How can a protein grip a surface where greasy side chains lie among charged ones? This largely helical site on holo-[acyl-carrier-protein] synthase from Bacillota mixes phenylalanine, leucine and valine with arginine, lysine and glutamate, so a binder must cover nonpolar surface without leaving buried charges unpaired. Here the binder is a nanobody. All structures and binding effects below come from computation and would need testing by experiment.

Target sequence: MYIGTDIIEIQRFEKLTAYESGLCRIFTKQELELTKDLSYAKKLETLAGKFAGKEATVKALGTGFDRNISFKDIEILKNEKGKPILNLHNKAKELSDELAISEYNISISHCSNYAIAMVILT

Starting nanobody: QVQLVESGGSLVQPGGSLRLSCAASGRTDSLYAVGWFRQAPGKEREFVAAINLSSGSTNYADSAKGRFTLSRDNTKNTVYLQMNSLKPDDTAVYYCAASVIFSGPGWREVYFYWGQGTQVTVSS

This is the structural model for those sequences.
């Protein structure tokens, strides 16, 4: 069992929106598409939560600072009921398989100022 | 609005030492971390080391641990990378980069400001 958590200040995360291609460096096209109809404030909270989820996933995998895994290799979508669903791709998936991980569990919560994610890999 | 200028790259012999400098100017109060990355010919840019500007915490890639040391001079807005026991495999262009959000130091995608690079060559 592998556990990772992360908390991020939404105001600091918001600084990404000031940079050209900032969000596109971090999020997959599908992740961004899920936010297209949200208000700016709700989009920001949602994406900050996904960012925290990606960092929590890397902590759970225990990769440290290896350059083999990118933010886009860790994709957080949702099912039909709005529950976050964690998908691993490329080098993240390869490491998951090496560790014999078969289930990905993620929970995301936020308030006006912070987003937190918890990832449990089993 | 932030400019990073690297200096100190040179040709050195194996076992030698170099000190790289990264001078930051502009709106440096918005920065959270400064990192060093490197790119050898035909390879992807890889993480070397980073320092959190608030806490002073440092993080190193495995290839740099024990040989490279980060330090900073806040009065000059400058971060230094002291490189000791240099090997031919350390030959690369070294880039200074800065992040504006608090995140793990090895995530190159959160480094939005980059210097032009300084060449380090380790050869006999």

Residues are numbered sequentially along each chain, not by an antibody scheme. Each variant is built on and compared with the reference, the best design so far, which is initially the starting nanobody.

Problem. What follows from Pro105→Ala in the binder's third hypervariable loop, CDR3?

Solution. The variant ranks better and becomes the reference. Proline rests against target Phe65, whereas alanine meets target Val58 and makes a backbone hydrogen bond to target Glu55. Replacing proline frees a backbone NH and relaxes the loop, which may outweigh the loss of contacts from binder Asn59 to target Phe65 and from binder Tyr111 to target Arg25.

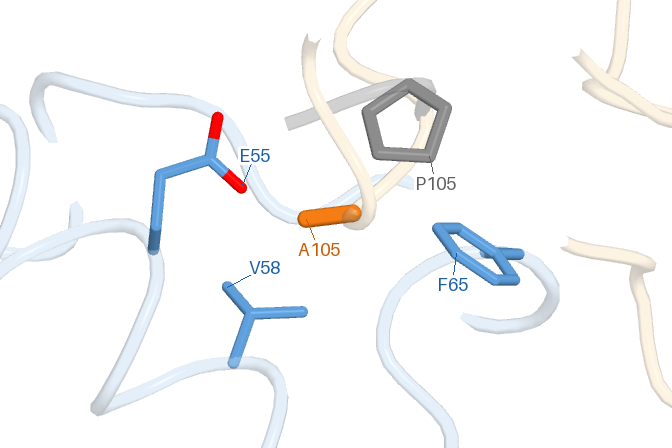
Pro105→Ala, with the old binder overlaid on the new pose, shows the old side chain in gray, the new in orange, and target Glu55, Val58 and Phe65 in blue. Each close-up shows one of several predicted models, with close polar atoms joined by dashes; a bond that most other predictions lack is treated as absent in the text.

Problem. How does the design respond to Val100→Trp in CDR3?

Solution. This substitution is expected to reduce affinity and is dropped. Valine fits against target Lys15, Leu16 and Tyr19 while its backbone bonds to target Arg12. With tryptophan, no reliable binding arrangement emerges, perhaps because the indole is too large to lie along this helix.

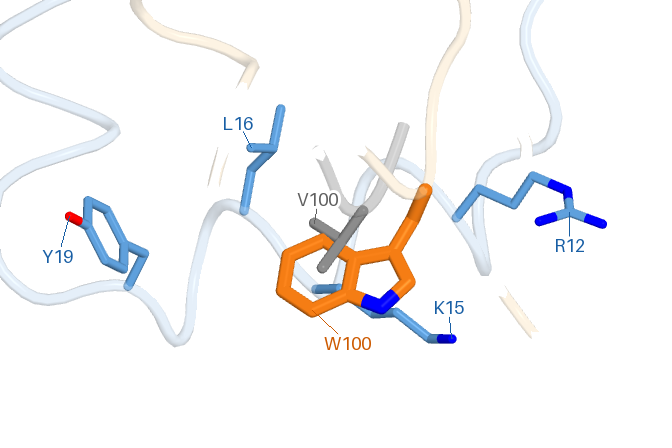
Val100→Trp is shown beside target Arg12, Lys15, Leu16 and Tyr19.

Problem. Ser103→Arg puts a positive charge in CDR3. What is the effect?

Solution. It is predicted to be severely damaging, so serine stays. The serine hydrogen-bonds to target Glu55, and although arginine might seem a natural partner for that acid, the variant cannot be placed with confidence. Its broad guanidinium group may not fit the local geometry.

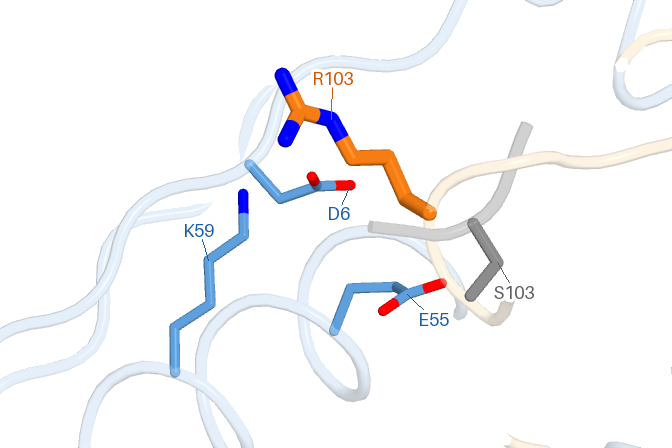
Ser103→Arg appears with target Asp6, Glu55 and Lys59.

Problem. What happens when Trp107→Tyr exchanges one CDR3 aromatic for another?

Solution. The exchange is predicted to be tolerated, with no gain to displace the reference. Both rings contact target Val58, Ile69, Ser70 and Phe71. Tyrosine gives up target Ile74 but touches target Glu55 and hydrogen-bonds to the backbone of target Lys54, plausibly an even trade.

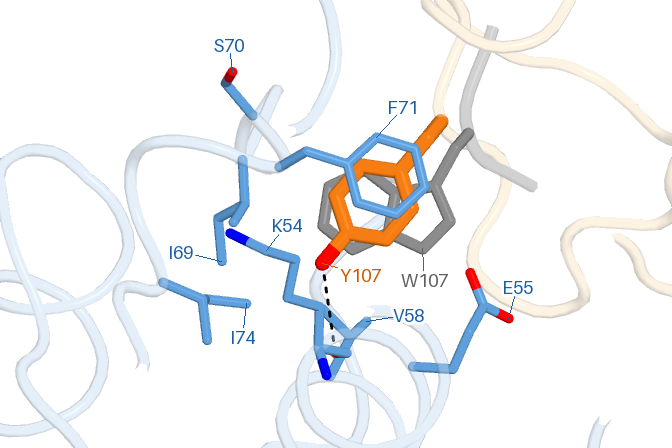
Trp107→Tyr is drawn among target Lys54, Glu55, Val58, Ile69, Ser70, Phe71 and Ile74.

Problem. How does Glu109→Tyr, also in CDR3, fare?

Solution. It ranks far worse and is discarded. Glutamate hydrogen-bonds to target Ser70, lies against target Phe71 and bonds through its backbone to target Arg25. The tyrosine variant has no dependable modelled complex, suggesting that a bulky neutral ring cannot sustain this polar arrangement.

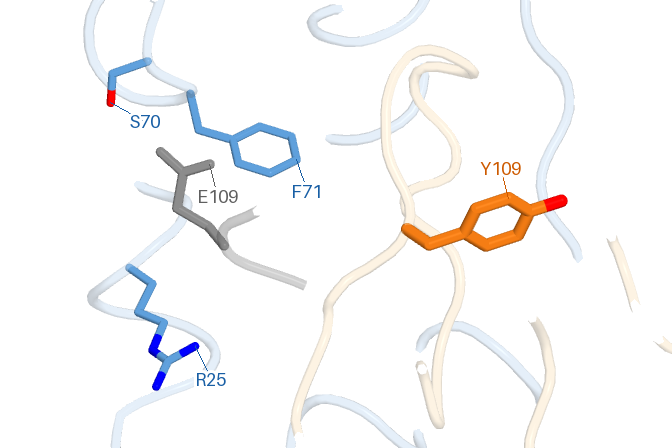
Glu109→Tyr is overlaid on the earlier design's pose, near target Arg25, Ser70 and Phe71.

Problem. Val110→Ile adds one carbon to a CDR3 side chain. Does it matter?

Solution. The substitution is expected to enhance affinity and is carried forward. Both residues sit against target Phe51 and Phe71, so their direct partners do not explain the gain. Binder Tyr111 recovers its backbone bond to target Arg25 while binder Ala105 loses its bond to target Glu55, hinting at a small shift of the loop.

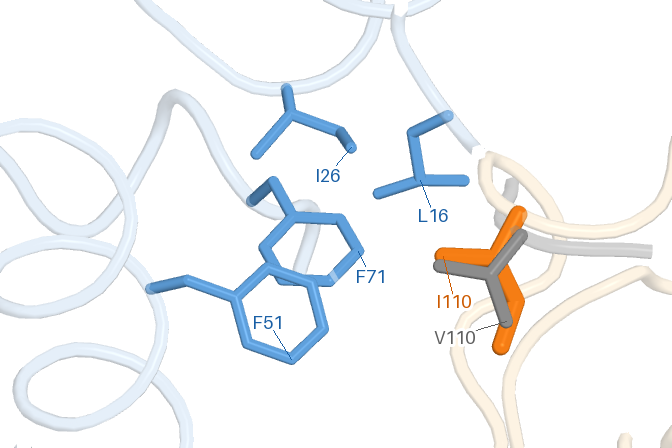
Val110→Ile is shown with target Leu16, Ile26, Phe51 and Phe71.

Problem. What does Ser103→Lys do in CDR3?

Solution. Lysine is predicted to be advantageous and enters the reference. In place of serine's hydrogen bond to target Glu55, it forms a salt bridge with target Asp6, bonds to the backbone of target Ile7 and lies along target Phe51 and Glu55. Binder Gly104 and Ala105 gain backbone bonds to that same glutamate. A slender chain ending in a compact charge may reach where arginine's wider head cannot.

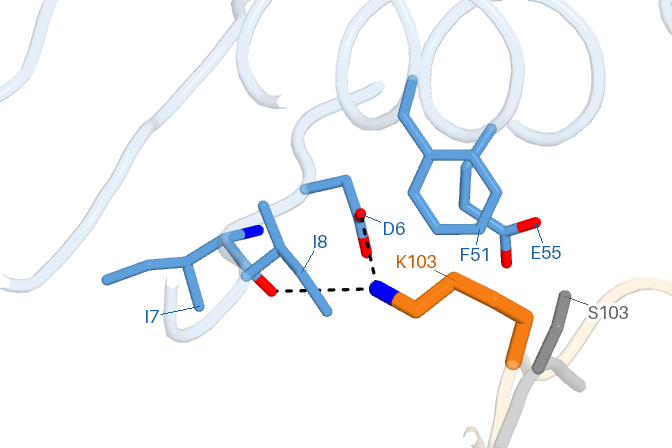
Ser103→Lys appears with target Asp6, Ile7, Ile8, Phe51 and Glu55.

Problem. With that lysine in place, what comes of Trp107→Met?

Solution. The variant ranks far worse, and the reference stands. Methionine keeps target Ile69, Ser70 and Phe71 but lacks tryptophan's contacts with target Lys54 and Val58 and its hydrogen bond to target Glu55. Binder Ile101 also leaves target Ile8 and Phe51, and binder Ala105 loses its backbone bond, so the smaller side chain seems to unsettle this version of the loop.

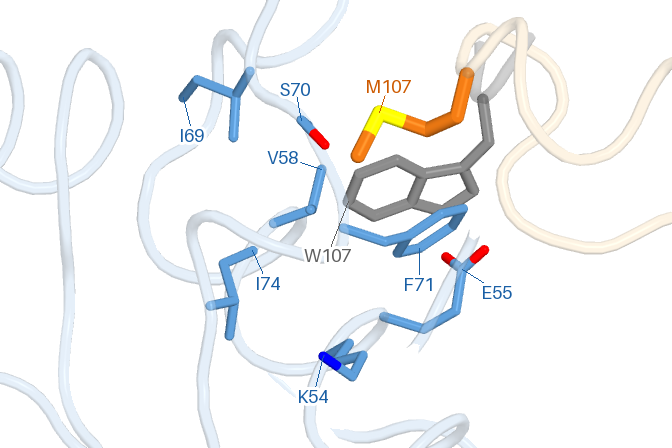
Trp107→Met is drawn among target Lys54, Glu55, Val58, Ile69, Ser70 and Phe71.

Problem. One variant combines Ser30→Asp in CDR1, Asn59→Ile in CDR2, and Lys103→Ser and Trp107→Met in CDR3. How does it compare?

Solution. It ranks better, and all four substitutions pass into the reference. Binder Ser30 only grazes target Arg12, whereas aspartate forms a salt bridge with target Lys15. Binder Asn59 brushes target Phe65, and isoleucine there has no consistent partner. Binder Ser103 trades lysine's contacts for the hydrogen bond to target Glu55, and binder Met107 now reaches target Val58 as well as Ile69, Ser70 and Phe71. A close approach of like charges, binder Asp62 and target Asp66, also disappears. No single substitution can take the credit, but methionine's effect apparently depends on its surroundings.

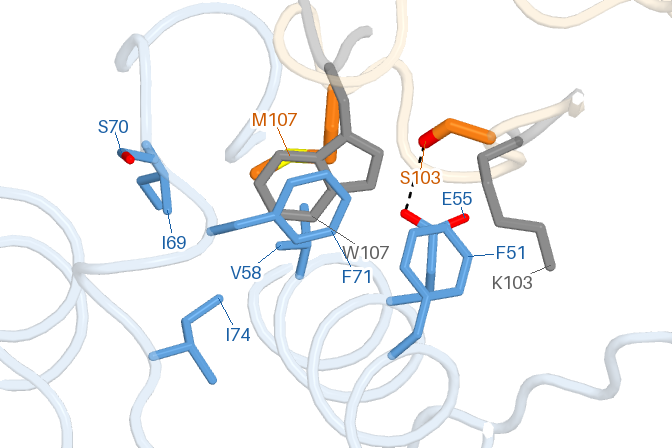
Trp107→Met and Lys103→Ser are shown with target Phe51, Glu55, Val58, Ile69, Ser70 and Phe71.

Problem. What is the consequence of Tyr111→Gln in CDR3?

Solution. It is expected to reduce affinity sharply and is not kept. Tyrosine bonds to target Arg25 through its backbone, which glutamine could also do, yet the variant finds no convincing position on the target. The contacts do not explain this, though the ring may support the loop's shape.

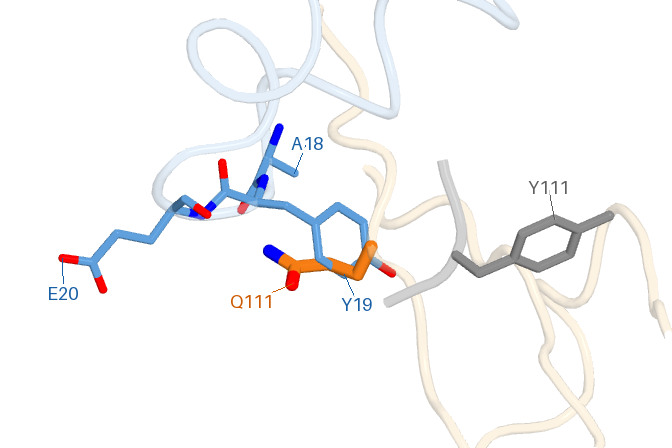
Tyr111→Gln is overlaid on the earlier design's pose, beside target Ala18, Tyr19 and Glu20.

Problem. How does Glu109→Tyr behave in the current reference?

Solution. Again it is predicted to be severely damaging, and glutamate remains. Here glutamate touches target Ser70 and Phe71, hydrogen-bonds to the latter's backbone and keeps its own backbone bond to target Arg25. Tyrosine leaves the complex uncertain in both backgrounds, which points to a requirement of the position itself.

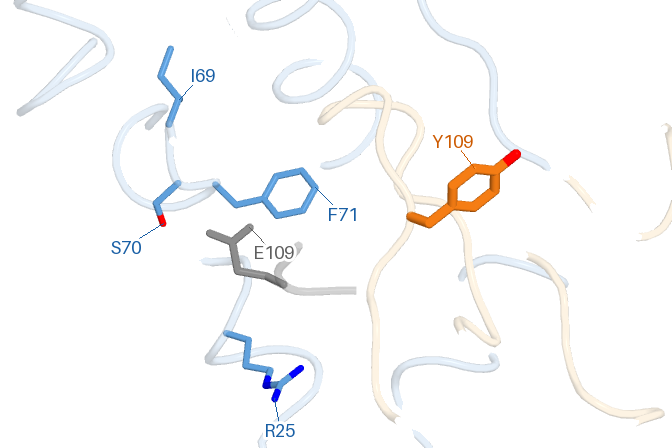
Glu109→Tyr is superimposed on the earlier design's pose, with target Arg25, Ile69, Ser70 and Phe71.

Problem. Where does Phe112→Gly in CDR3 leave the design?

Solution. It ranks worse and is set aside. The phenyl ring covers target Leu16, Tyr19, Gly22 and Arg25, while glycine scarcely reaches the arginine. New contacts from binder Val100 to target Leu16 and from binder Ile101 to target Phe13 apparently cannot make up for the uncovered surface.

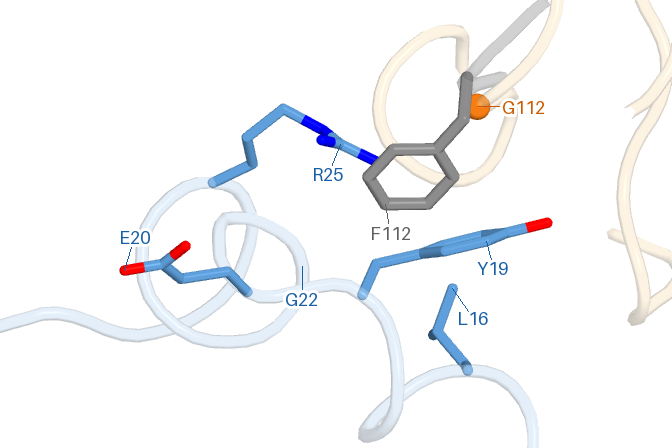
Phe112→Gly appears with target Leu16, Tyr19, Glu20, Gly22 and Arg25.

Problem. Gly104→Ala adds a methyl group to CDR3. What results?

Solution. Predicted affinity is about the same, and the reference keeps glycine. Either residue makes the backbone hydrogen bond to target Glu55, so there seems to be room for a methyl group but little reward for it.

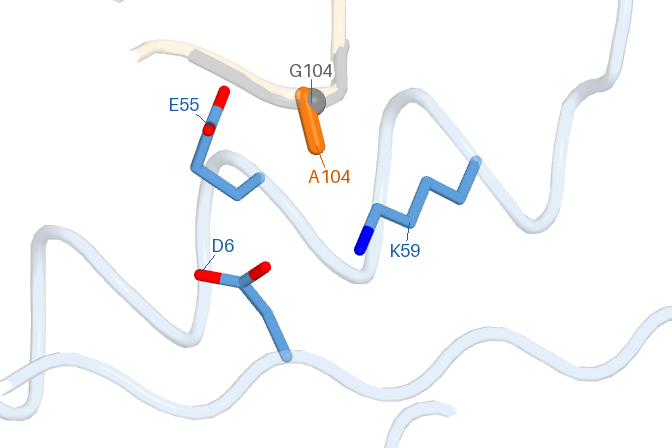
Gly104→Ala is shown near target Asp6, Glu55 and Lys59.

Problem. What is the effect of Ile101→Tyr in CDR3?

Solution. The substitution is predicted to be damaging, so isoleucine stays. Tyrosine retains isoleucine's contacts with target Arg12, Leu16 and Phe51 and adds target Phe13. However, hydrogen bonds vanish from binder Gly104 to target Glu55 and from binder framework Glu44 to target Asn68. The larger ring may win its extra contact by displacing other parts of the binder.

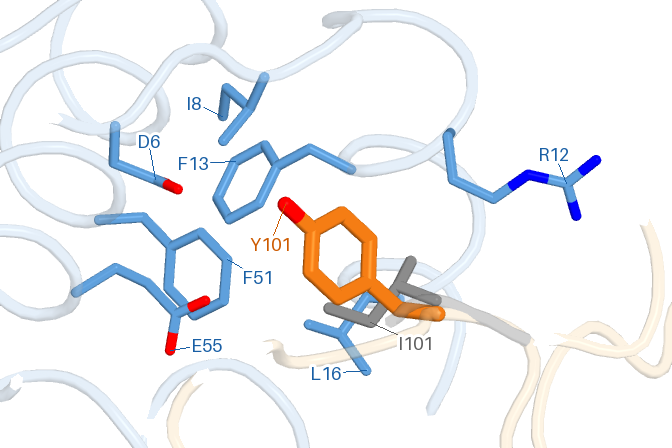
Ile101→Tyr is drawn among target Arg12, Phe13, Leu16, Phe51 and Glu55.

Problem. Ile110→Val restores a starting CDR3 residue. How does this variant rank?

Solution. It ranks about level with the reference, which retains isoleucine. Both side chains still meet target Phe51 and Phe71, while binder Ile101 swaps target Leu16 for Phe13. The earlier advantage of the extra carbon thus seems to depend on the rest of the sequence.

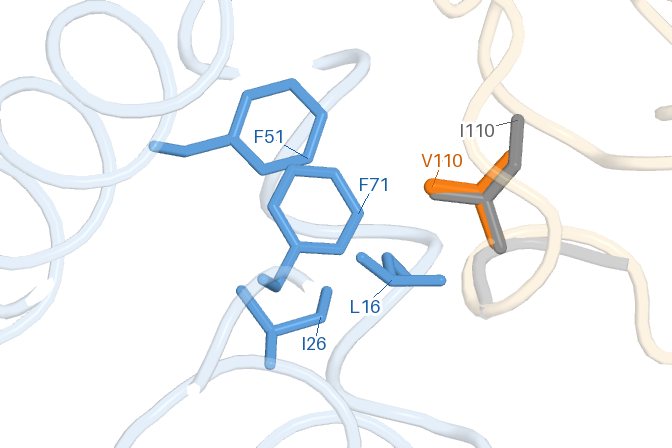
Ile110→Val appears with target Leu16, Ile26, Phe51 and Phe71.

Problem. What does Met107→Phe do in CDR3?

Solution. It is predicted to be tolerated, and the reference is unchanged. Phenylalanine keeps methionine's partners and adds target Lys54 and Glu55, but binder Asp62 again approaches target Asp66. That repulsion may offset the broader packing.

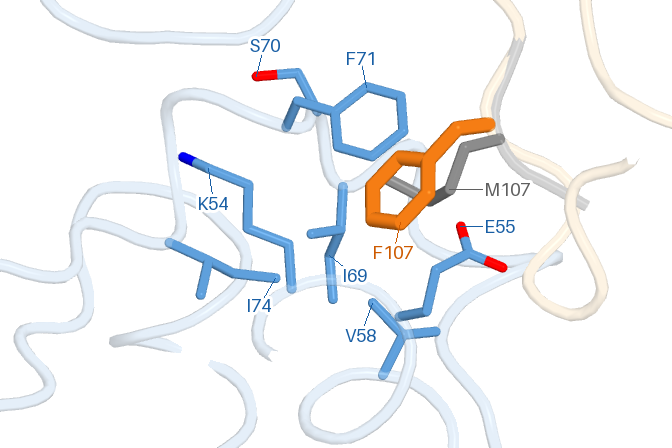
Met107→Phe is shown among target Lys54, Glu55, Val58, Ile69, Ser70 and Phe71.

Problem. How do Ser103→Gly, Gly104→Leu, Ile110→Val and Tyr111→Leu act together in CDR3?

Solution. They are expected to reduce affinity greatly, and none is adopted. Binder positions 103 and 104 lose their hydrogen bonds to target Glu55 and now only skim it. Binder Val110 keeps target Phe51 but not Phe71, and binder Leu111 lacks the backbone bond to target Arg25. Binder Glu109 also loses its bond to the backbone of target Phe71. The blame cannot be apportioned, although valine alone is tolerated in this reference, which implicates the other substitutions or the combination.

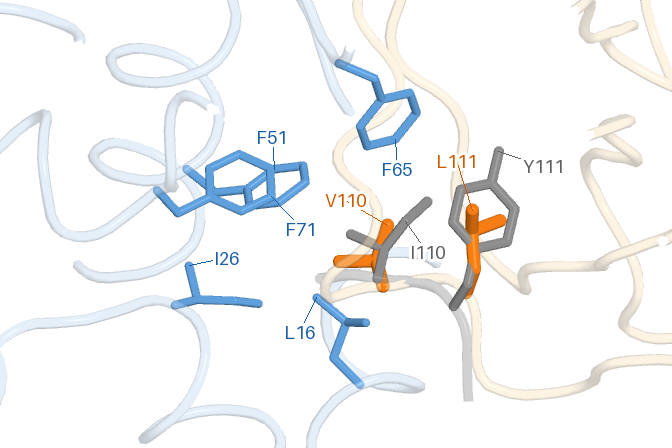
Ile110→Val and Tyr111→Leu are drawn with target Leu16, Ile26, Phe51, Phe65 and Phe71.

The best design overall carries Ser30→Asp, Asn59→Ile, Pro105→Ala, Trp107→Met and Val110→Ile. It ranks far better than the starting nanobody, and its interface is predicted with confidence.

Final nanobody: QVQLVESGGSLVQPGGSLRLSCAASGRTDDLYAVGWFRQAPGKEREFVAAINLSSGSTIYADSAKGRFTLSRDNTKNTVYLQMNSLKPDDTAVYYCAASVIFSGAGMREIYFYWGQGTQVTVSS

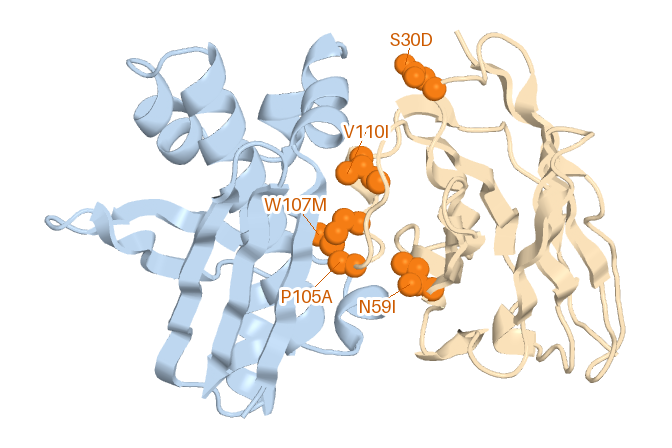
The whole final complex shows the target in pale blue and the binder in pale orange, with side chains that differ from the start as orange spheres.

Against this target, the predictions favor an interface carried by CDR3, with nonpolar side chains sized to their sites. Binder Val100, Ile101 and Phe112 cover the region around target Leu16 and Tyr19, and isoleucine at binder position 110, or valine in some backgrounds, meets target Phe51 and Phe71. Binder position 107 accepts an aromatic ring, or methionine in a setting where it reaches target Val58, and alanine is preferred to proline at binder position 105.

The favored polar contacts join small residues at binder positions 103 and 104 to target Glu55, with lysine at 103 an option alongside binder Trp107. Binder Glu109 and Tyr111, whose backbones hold target Arg25, are best preserved. Binder Asp30 offers a salt bridge to target Lys15, though its separate worth is untested. In the binder, the predictions argue against tryptophan at 100, tyrosine at 101 or 109, arginine at 103, and removal of the rings at 111 and 112.